The starting design was a 124-residue nanobody (VHH) directed at a DUF4286 domain-containing protein from Bacteroidota. All structures and binding effects described here came from computation, not measurement.

Target sequence: MILYNVTVNVDKDAETEWLNWMRETHIPDVLATGMFLENKLYRILHDSEDGSINYSVQYFAENMDKLNEYMQVHSKKLQQDVQIKFQDRVVSFRTLLQAVE

Starting design: DVQLVESGGGLVQPGGSLRLSCAASGRTSSIYVMGWFRQAPGKEREFIGAINLLFGDIYYAVSEKGRFTISRDNSKNTLYLQMNSLRPEDTAVYYCAASDDYNPRSSKSDYKYWGQGTLVTVSS

Residues are numbered sequentially along each chain, not by an antibody scheme. The binder sat with CDR2 and CDR3 against a target strand spanning S92 to L96 and a neighbouring helix. In CDR2, L54 touched the target's helical M71, while F55 lay among target residues Y4, M71, R94 and L96. The binder's D57 and Y59 both rested on target F93 and hydrogen-bonded to the backbone of target R94, with which D57 also formed a salt bridge. In CDR3, Y102 lay against target M64 and L96, and N103 touched target T95 while hydrogen-bonding to the L96 backbone.

Each candidate was built on the best design so far, called the reference, and compared with it.

## Candidate 1: D57->S

D57->S was tried, and predicted binding dropped sharply. The aspartate had touched target F93 and engaged both the backbone and the charge of target R94. The variant had no reliable pose, but a short, neutral serine cannot form that salt bridge, a plausible reason for the loss.

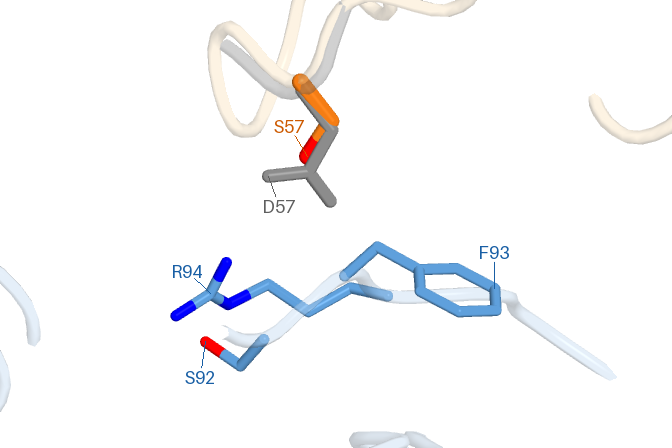
D57->S laid onto the reference pose, with the old side chain in gray, the new one in orange, and target S92, F93 and R94 in blue. Only one of the repeated predictions is pictured each time, with dashes for its possible hydrogen bonds; the discussion ignores those that don't recur across predictions.

## Candidate 2: D101->W

With D101->W applied, modelled binding was reduced. The binder's D101 had made no stable target contact, and the variant could not be placed with confidence, so contacts did not explain the result. A bulky indole may have disturbed CDR3 beside its contacting residues.

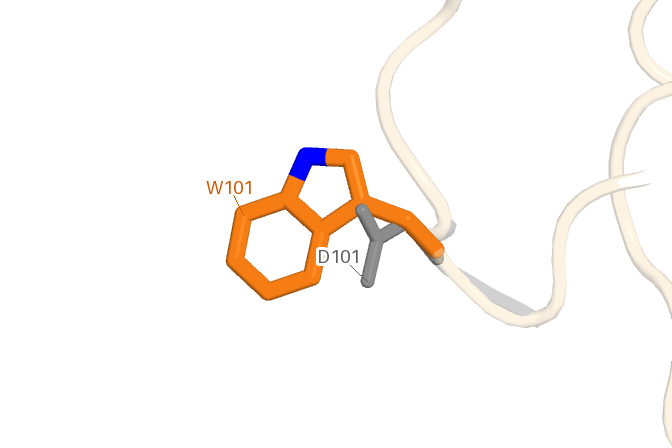
D101->W laid onto the reference pose, with no target residue near enough to draw.

## Candidate 3: F55->H + Y102->N

With F55->H + Y102->N in place, the binder was predicted to fall far short of the reference. The two original rings had together covered target Y4, M64, M71, R94 and L96. No dependable pose emerged. More polar side chains probably suited this largely hydrophobic surface poorly, though the cost could not be divided between the edits.

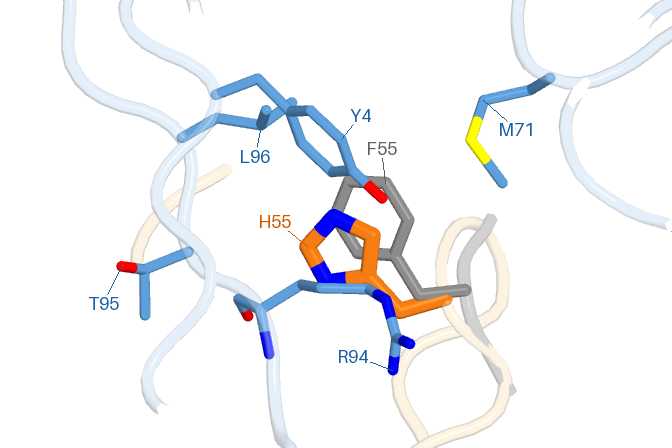
F55->H laid onto the reference pose, among target Y4, M71, R94, T95 and L96.

## Candidate 4: Y102->F + N103->S

The Y102->F + N103->S variant was computed to bind less strongly than the reference. The pair removed the hydroxyl from the ring facing target M64 and L96, and shortened the residue that had hydrogen-bonded to the target's L96 backbone. Either change could have mattered, and the uncertain pose did not distinguish them.

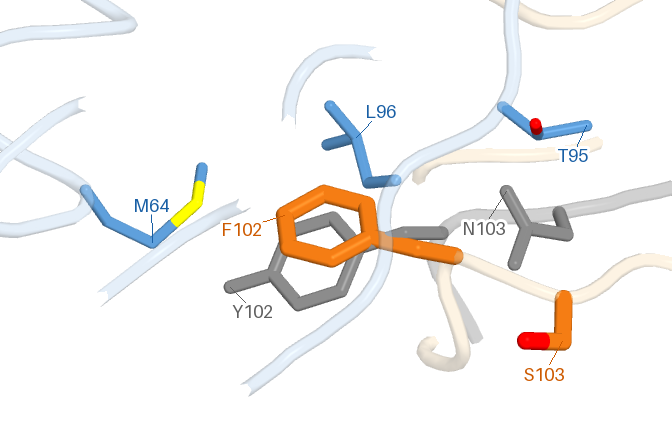
Y102->F + N103->S laid onto the reference pose, beside target M64, T95 and L96.

## Candidate 5: D57->Y

Against the reference, D57->Y gave weaker predicted binding. Tyrosine could in principle have stacked on target F93, but there was no trustworthy pose to support that. Like serine, it removed the negative charge opposite target R94, which suggested that the charge mattered.

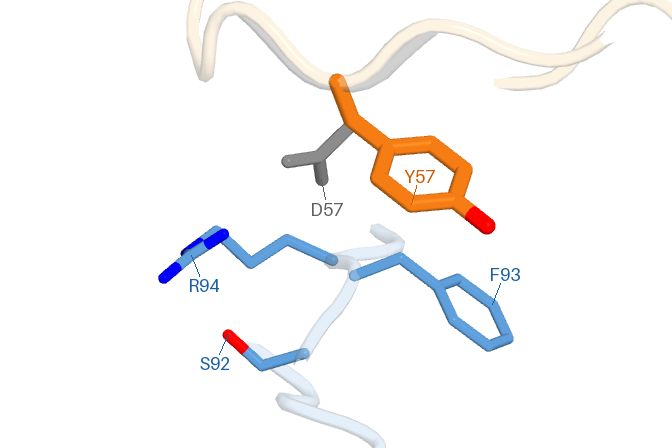
D57->Y laid onto the reference pose, beside target S92, F93 and R94.

## Candidate 6: L54->Y

With L54->Y, computed binding came out stronger than for the reference. Leucine had touched only target M71. Tyrosine kept that contact and added a hydrogen bond to target N68, while the binder's F55 gained contact with target T95. A ring tipped with a hydroxyl seemed to suit a helix face offering both a methionine and a polar amide. The edit was carried forward.

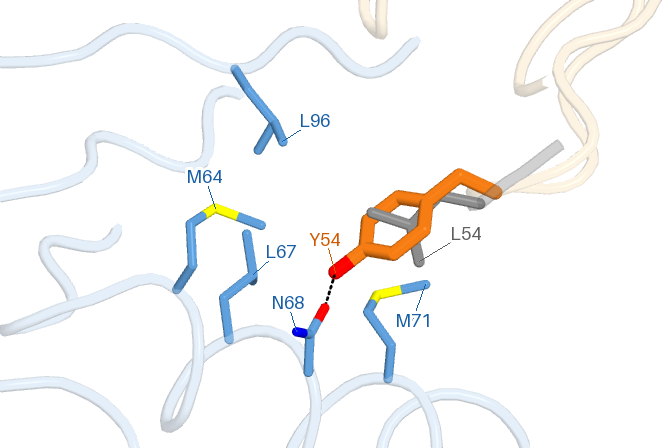
L54->Y with target M64, L67, N68, M71 and L96.

## Candidate 7: S30->D + F55->L

S30->D + F55->L was tried, and modelled binding fell steeply. S30, in CDR1, had no persistent contact, whereas the binder's F55 had touched target Y4, M71, R94, T95 and L96. Losing the ring was the likelier cause, but this pair, which lacked a reliable pose, could not establish it.

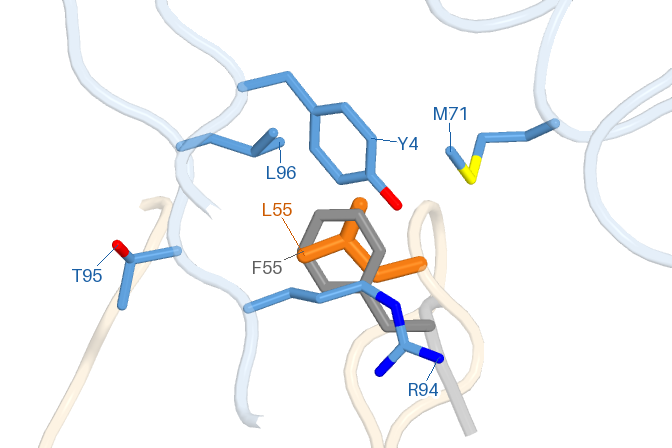
The F55->L edit among target Y4, M71, R94, T95 and L96.

## Candidate 8: Y102->F

With Y102->F applied alone, predicted binding was reduced. Phenylalanine still lay on target L96 but no longer reached target M64, and the binder's N103 lost its packing against L96. The hydroxyl had no identified hydrogen bond to the target, so it may have contributed reach or helped orient the ring.

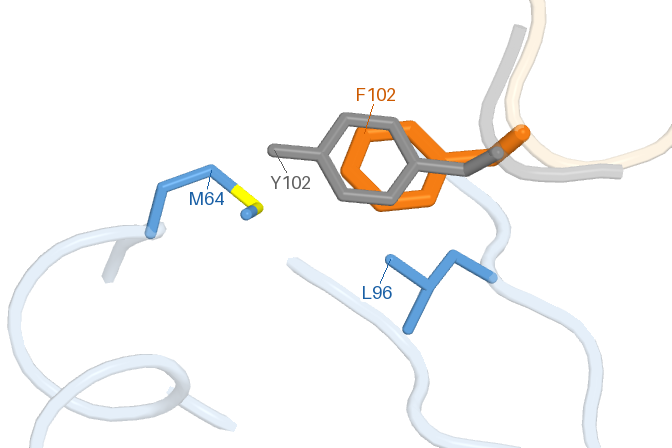
Y102->F beside target M64 and L96.

## Candidate 9: F55->L

With only F55->L in place, the binder was predicted to underperform the reference by a wide margin. The pose was again unresolved, but this edit was now shown to be sufficient for a large loss. Hydrophobicity alone was apparently not enough: leucine probably could not span the space between the target's strands and M71 as the broad phenyl ring had.

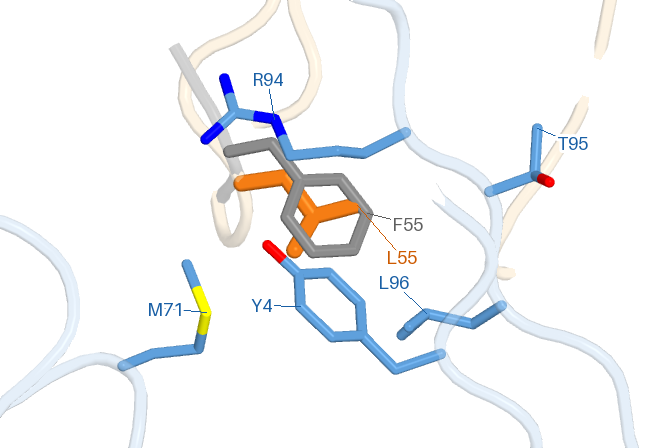
F55->L with target Y4, M71, R94, T95 and L96.

## Candidate 10: N52->S + R105->S

The N52->S + R105->S variant was computed to bind more strongly than the reference. Neither binder position held a steady target contact before or after, and the only contact change was that the binder's N103 stopped packing against target L96. The contacts therefore did not explain the gain, and neither edit could be credited alone. Both were carried forward.

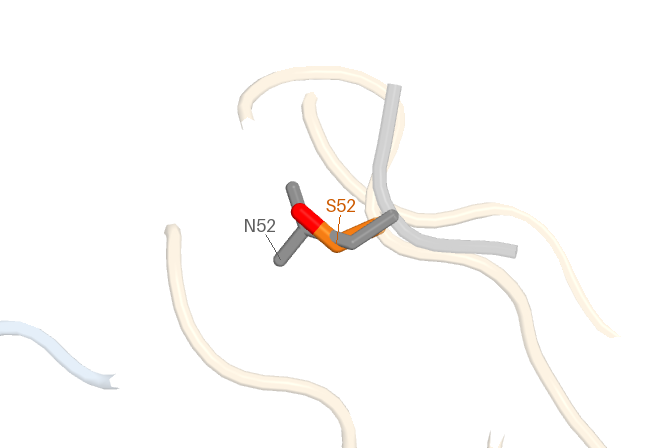
N52->S, with no target residue close enough to show.

## Candidate 11: D100->E

Against the reference, D100->E was about equivalent in predicted binding. The edit lengthened a CDR3 side chain while preserving its charge, and neither version engaged the target consistently. The reference kept D100.

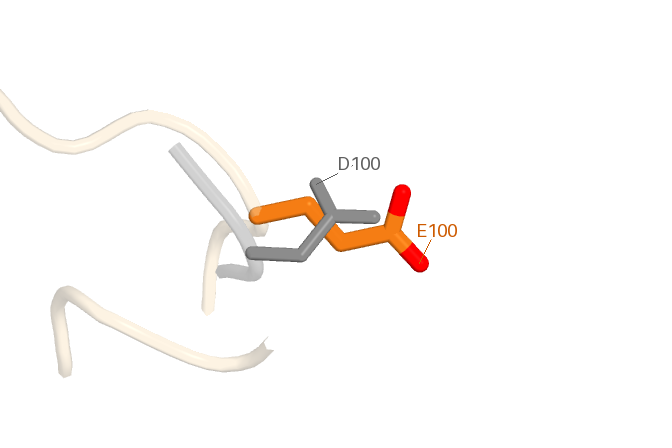
D100->E, with no target residue within drawing range.

## Candidate 12: S106->T

With S106->T, modelled binding came out about equal to the reference. Neither side chain made a lasting target contact, so the extra methyl group presumably had little to act on. The edit was not retained.

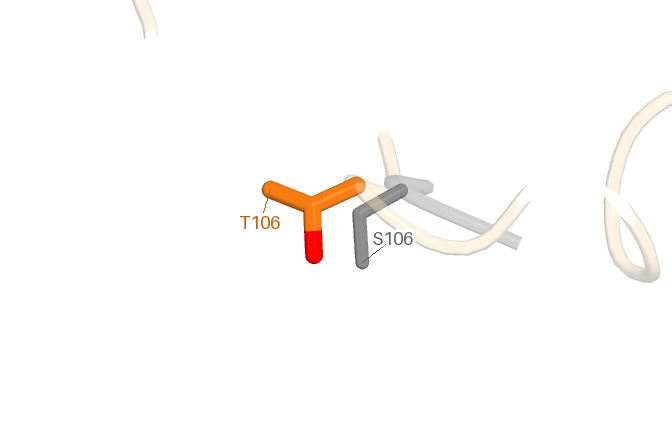
S106->T, with no target residue near enough to appear.

## Candidate 13: S30->D

S30->D was tried alone, and predicted binding held roughly steady. This CDR1 position made no stable contact with or without the charge, consistent with F55->L having caused the loss in candidate 7. The reference was unchanged.

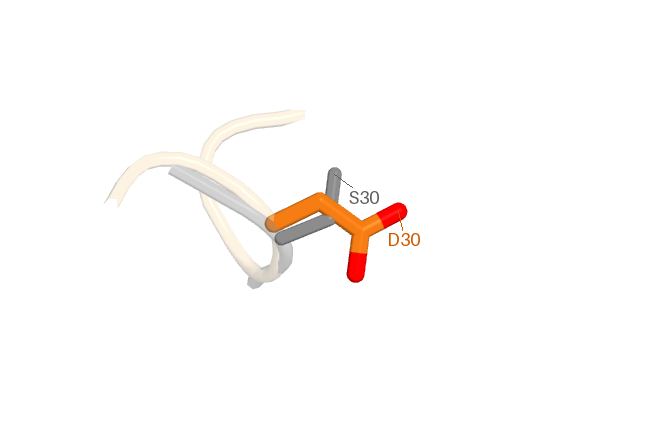
S30->D, with no target residue close enough to draw.

## Candidate 14: P104->I

With P104->I applied, computed binding was enhanced. Proline had made no steady contact, whereas isoleucine settled against target F93, which the binder's Y59 ceased to touch. The branched hydrocarbon may have covered that ring better, and removing proline may also have relaxed the CDR3 backbone. The edit was carried forward.

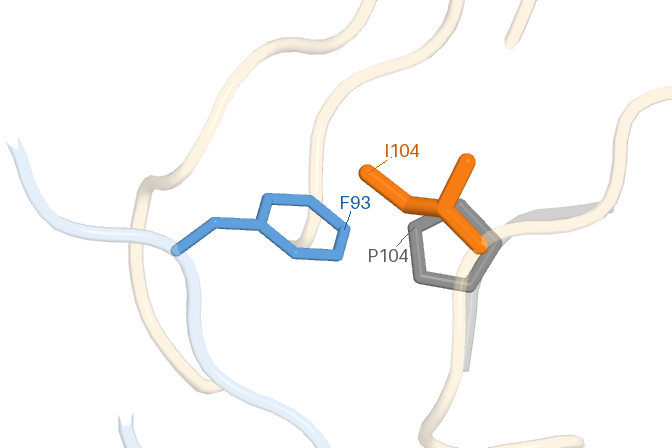
P104->I beside target F93.

## Candidate 15: Y102->V

With Y102->V in place, the binder was predicted to trail the reference. Valine kept the contact with target L96 but lost target M64, and the return of the binder's Y59 to target F93 did not compensate. Phenylalanine had lost the same contact, strengthening the inference that reaching M64 mattered.

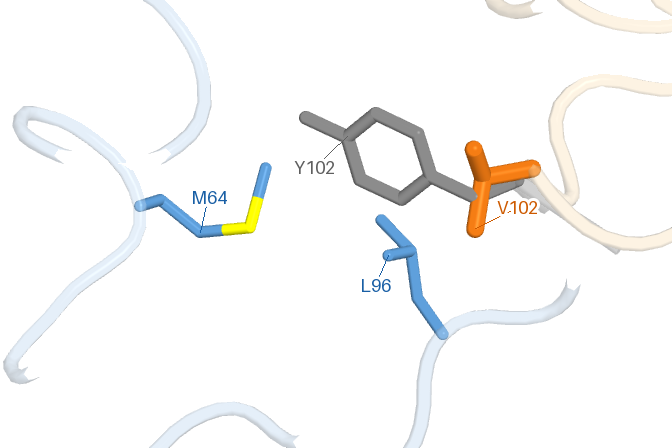
Y102->V beside target M64 and L96.

## Candidate 16: N103->L

The N103->L variant was computed to bind far less strongly than the reference. Leucine still touched target T95, but the hydrogen bond to the target's L96 backbone disappeared. Since the two side chains are similar in size, the loss pointed to the polar amide as the important feature.

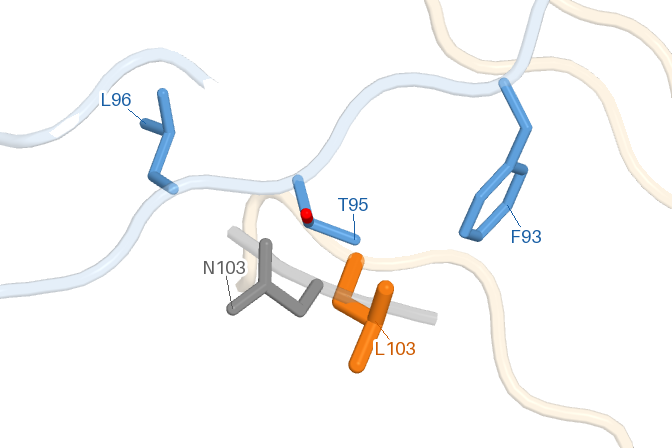
N103->L with target F93, T95 and L96.

## The resulting design and the target's preferences

The best design was candidate 14, carrying N52->S + L54->Y + P104->I + R105->S. Its predicted binding was far better than that of the starting design, and its interface was modelled with moderate confidence.

Final design: DVQLVESGGGLVQPGGSLRLSCAASGRTSSIYVMGWFRQAPGKEREFIGAISLYFGDIYYAVSEKGRFTISRDNSKNTLYLQMNSLRPEDTAVYYCAASDDYNISSSKSDYKYWGQGTLVTVSS

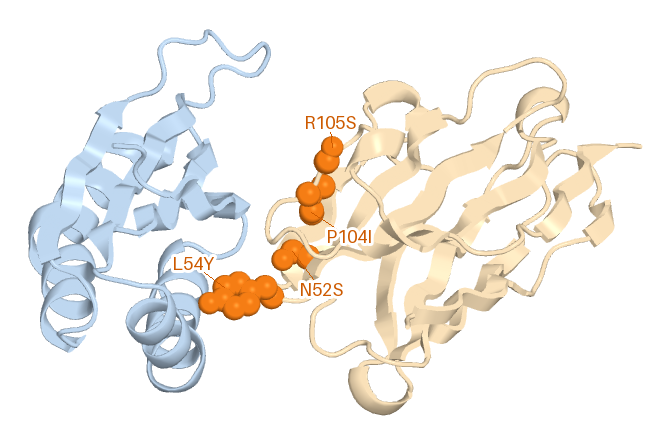
The whole final complex, with the target in pale blue, the binder in pale orange and the side chains that differ from the start as orange spheres.

The predictions favored a binder that combined aromatic cover with polar anchors along the target strand. Its aromatic residues were F55, among target Y4, M71, R94 and L96; Y102, spanning target M64 and L96; and Y54, touching target M71 and hydrogen-bonding to N68. Its anchors were the acidic D57, paired with target R94, and the amide-bearing N103, bonded to the target's L96 backbone. A hydrophobic I104 against target F93 was also favored, as were serines at binder positions 52 and 105, tested only together.

The predictions argued against replacing the binder's phenyl ring at 55 with leucine, removing the charge at 57, trimming the tyrosine at 102, making 103 nonpolar or placing tryptophan at 101. The modest edits at binder positions 30, 100 and 106 made little predicted difference.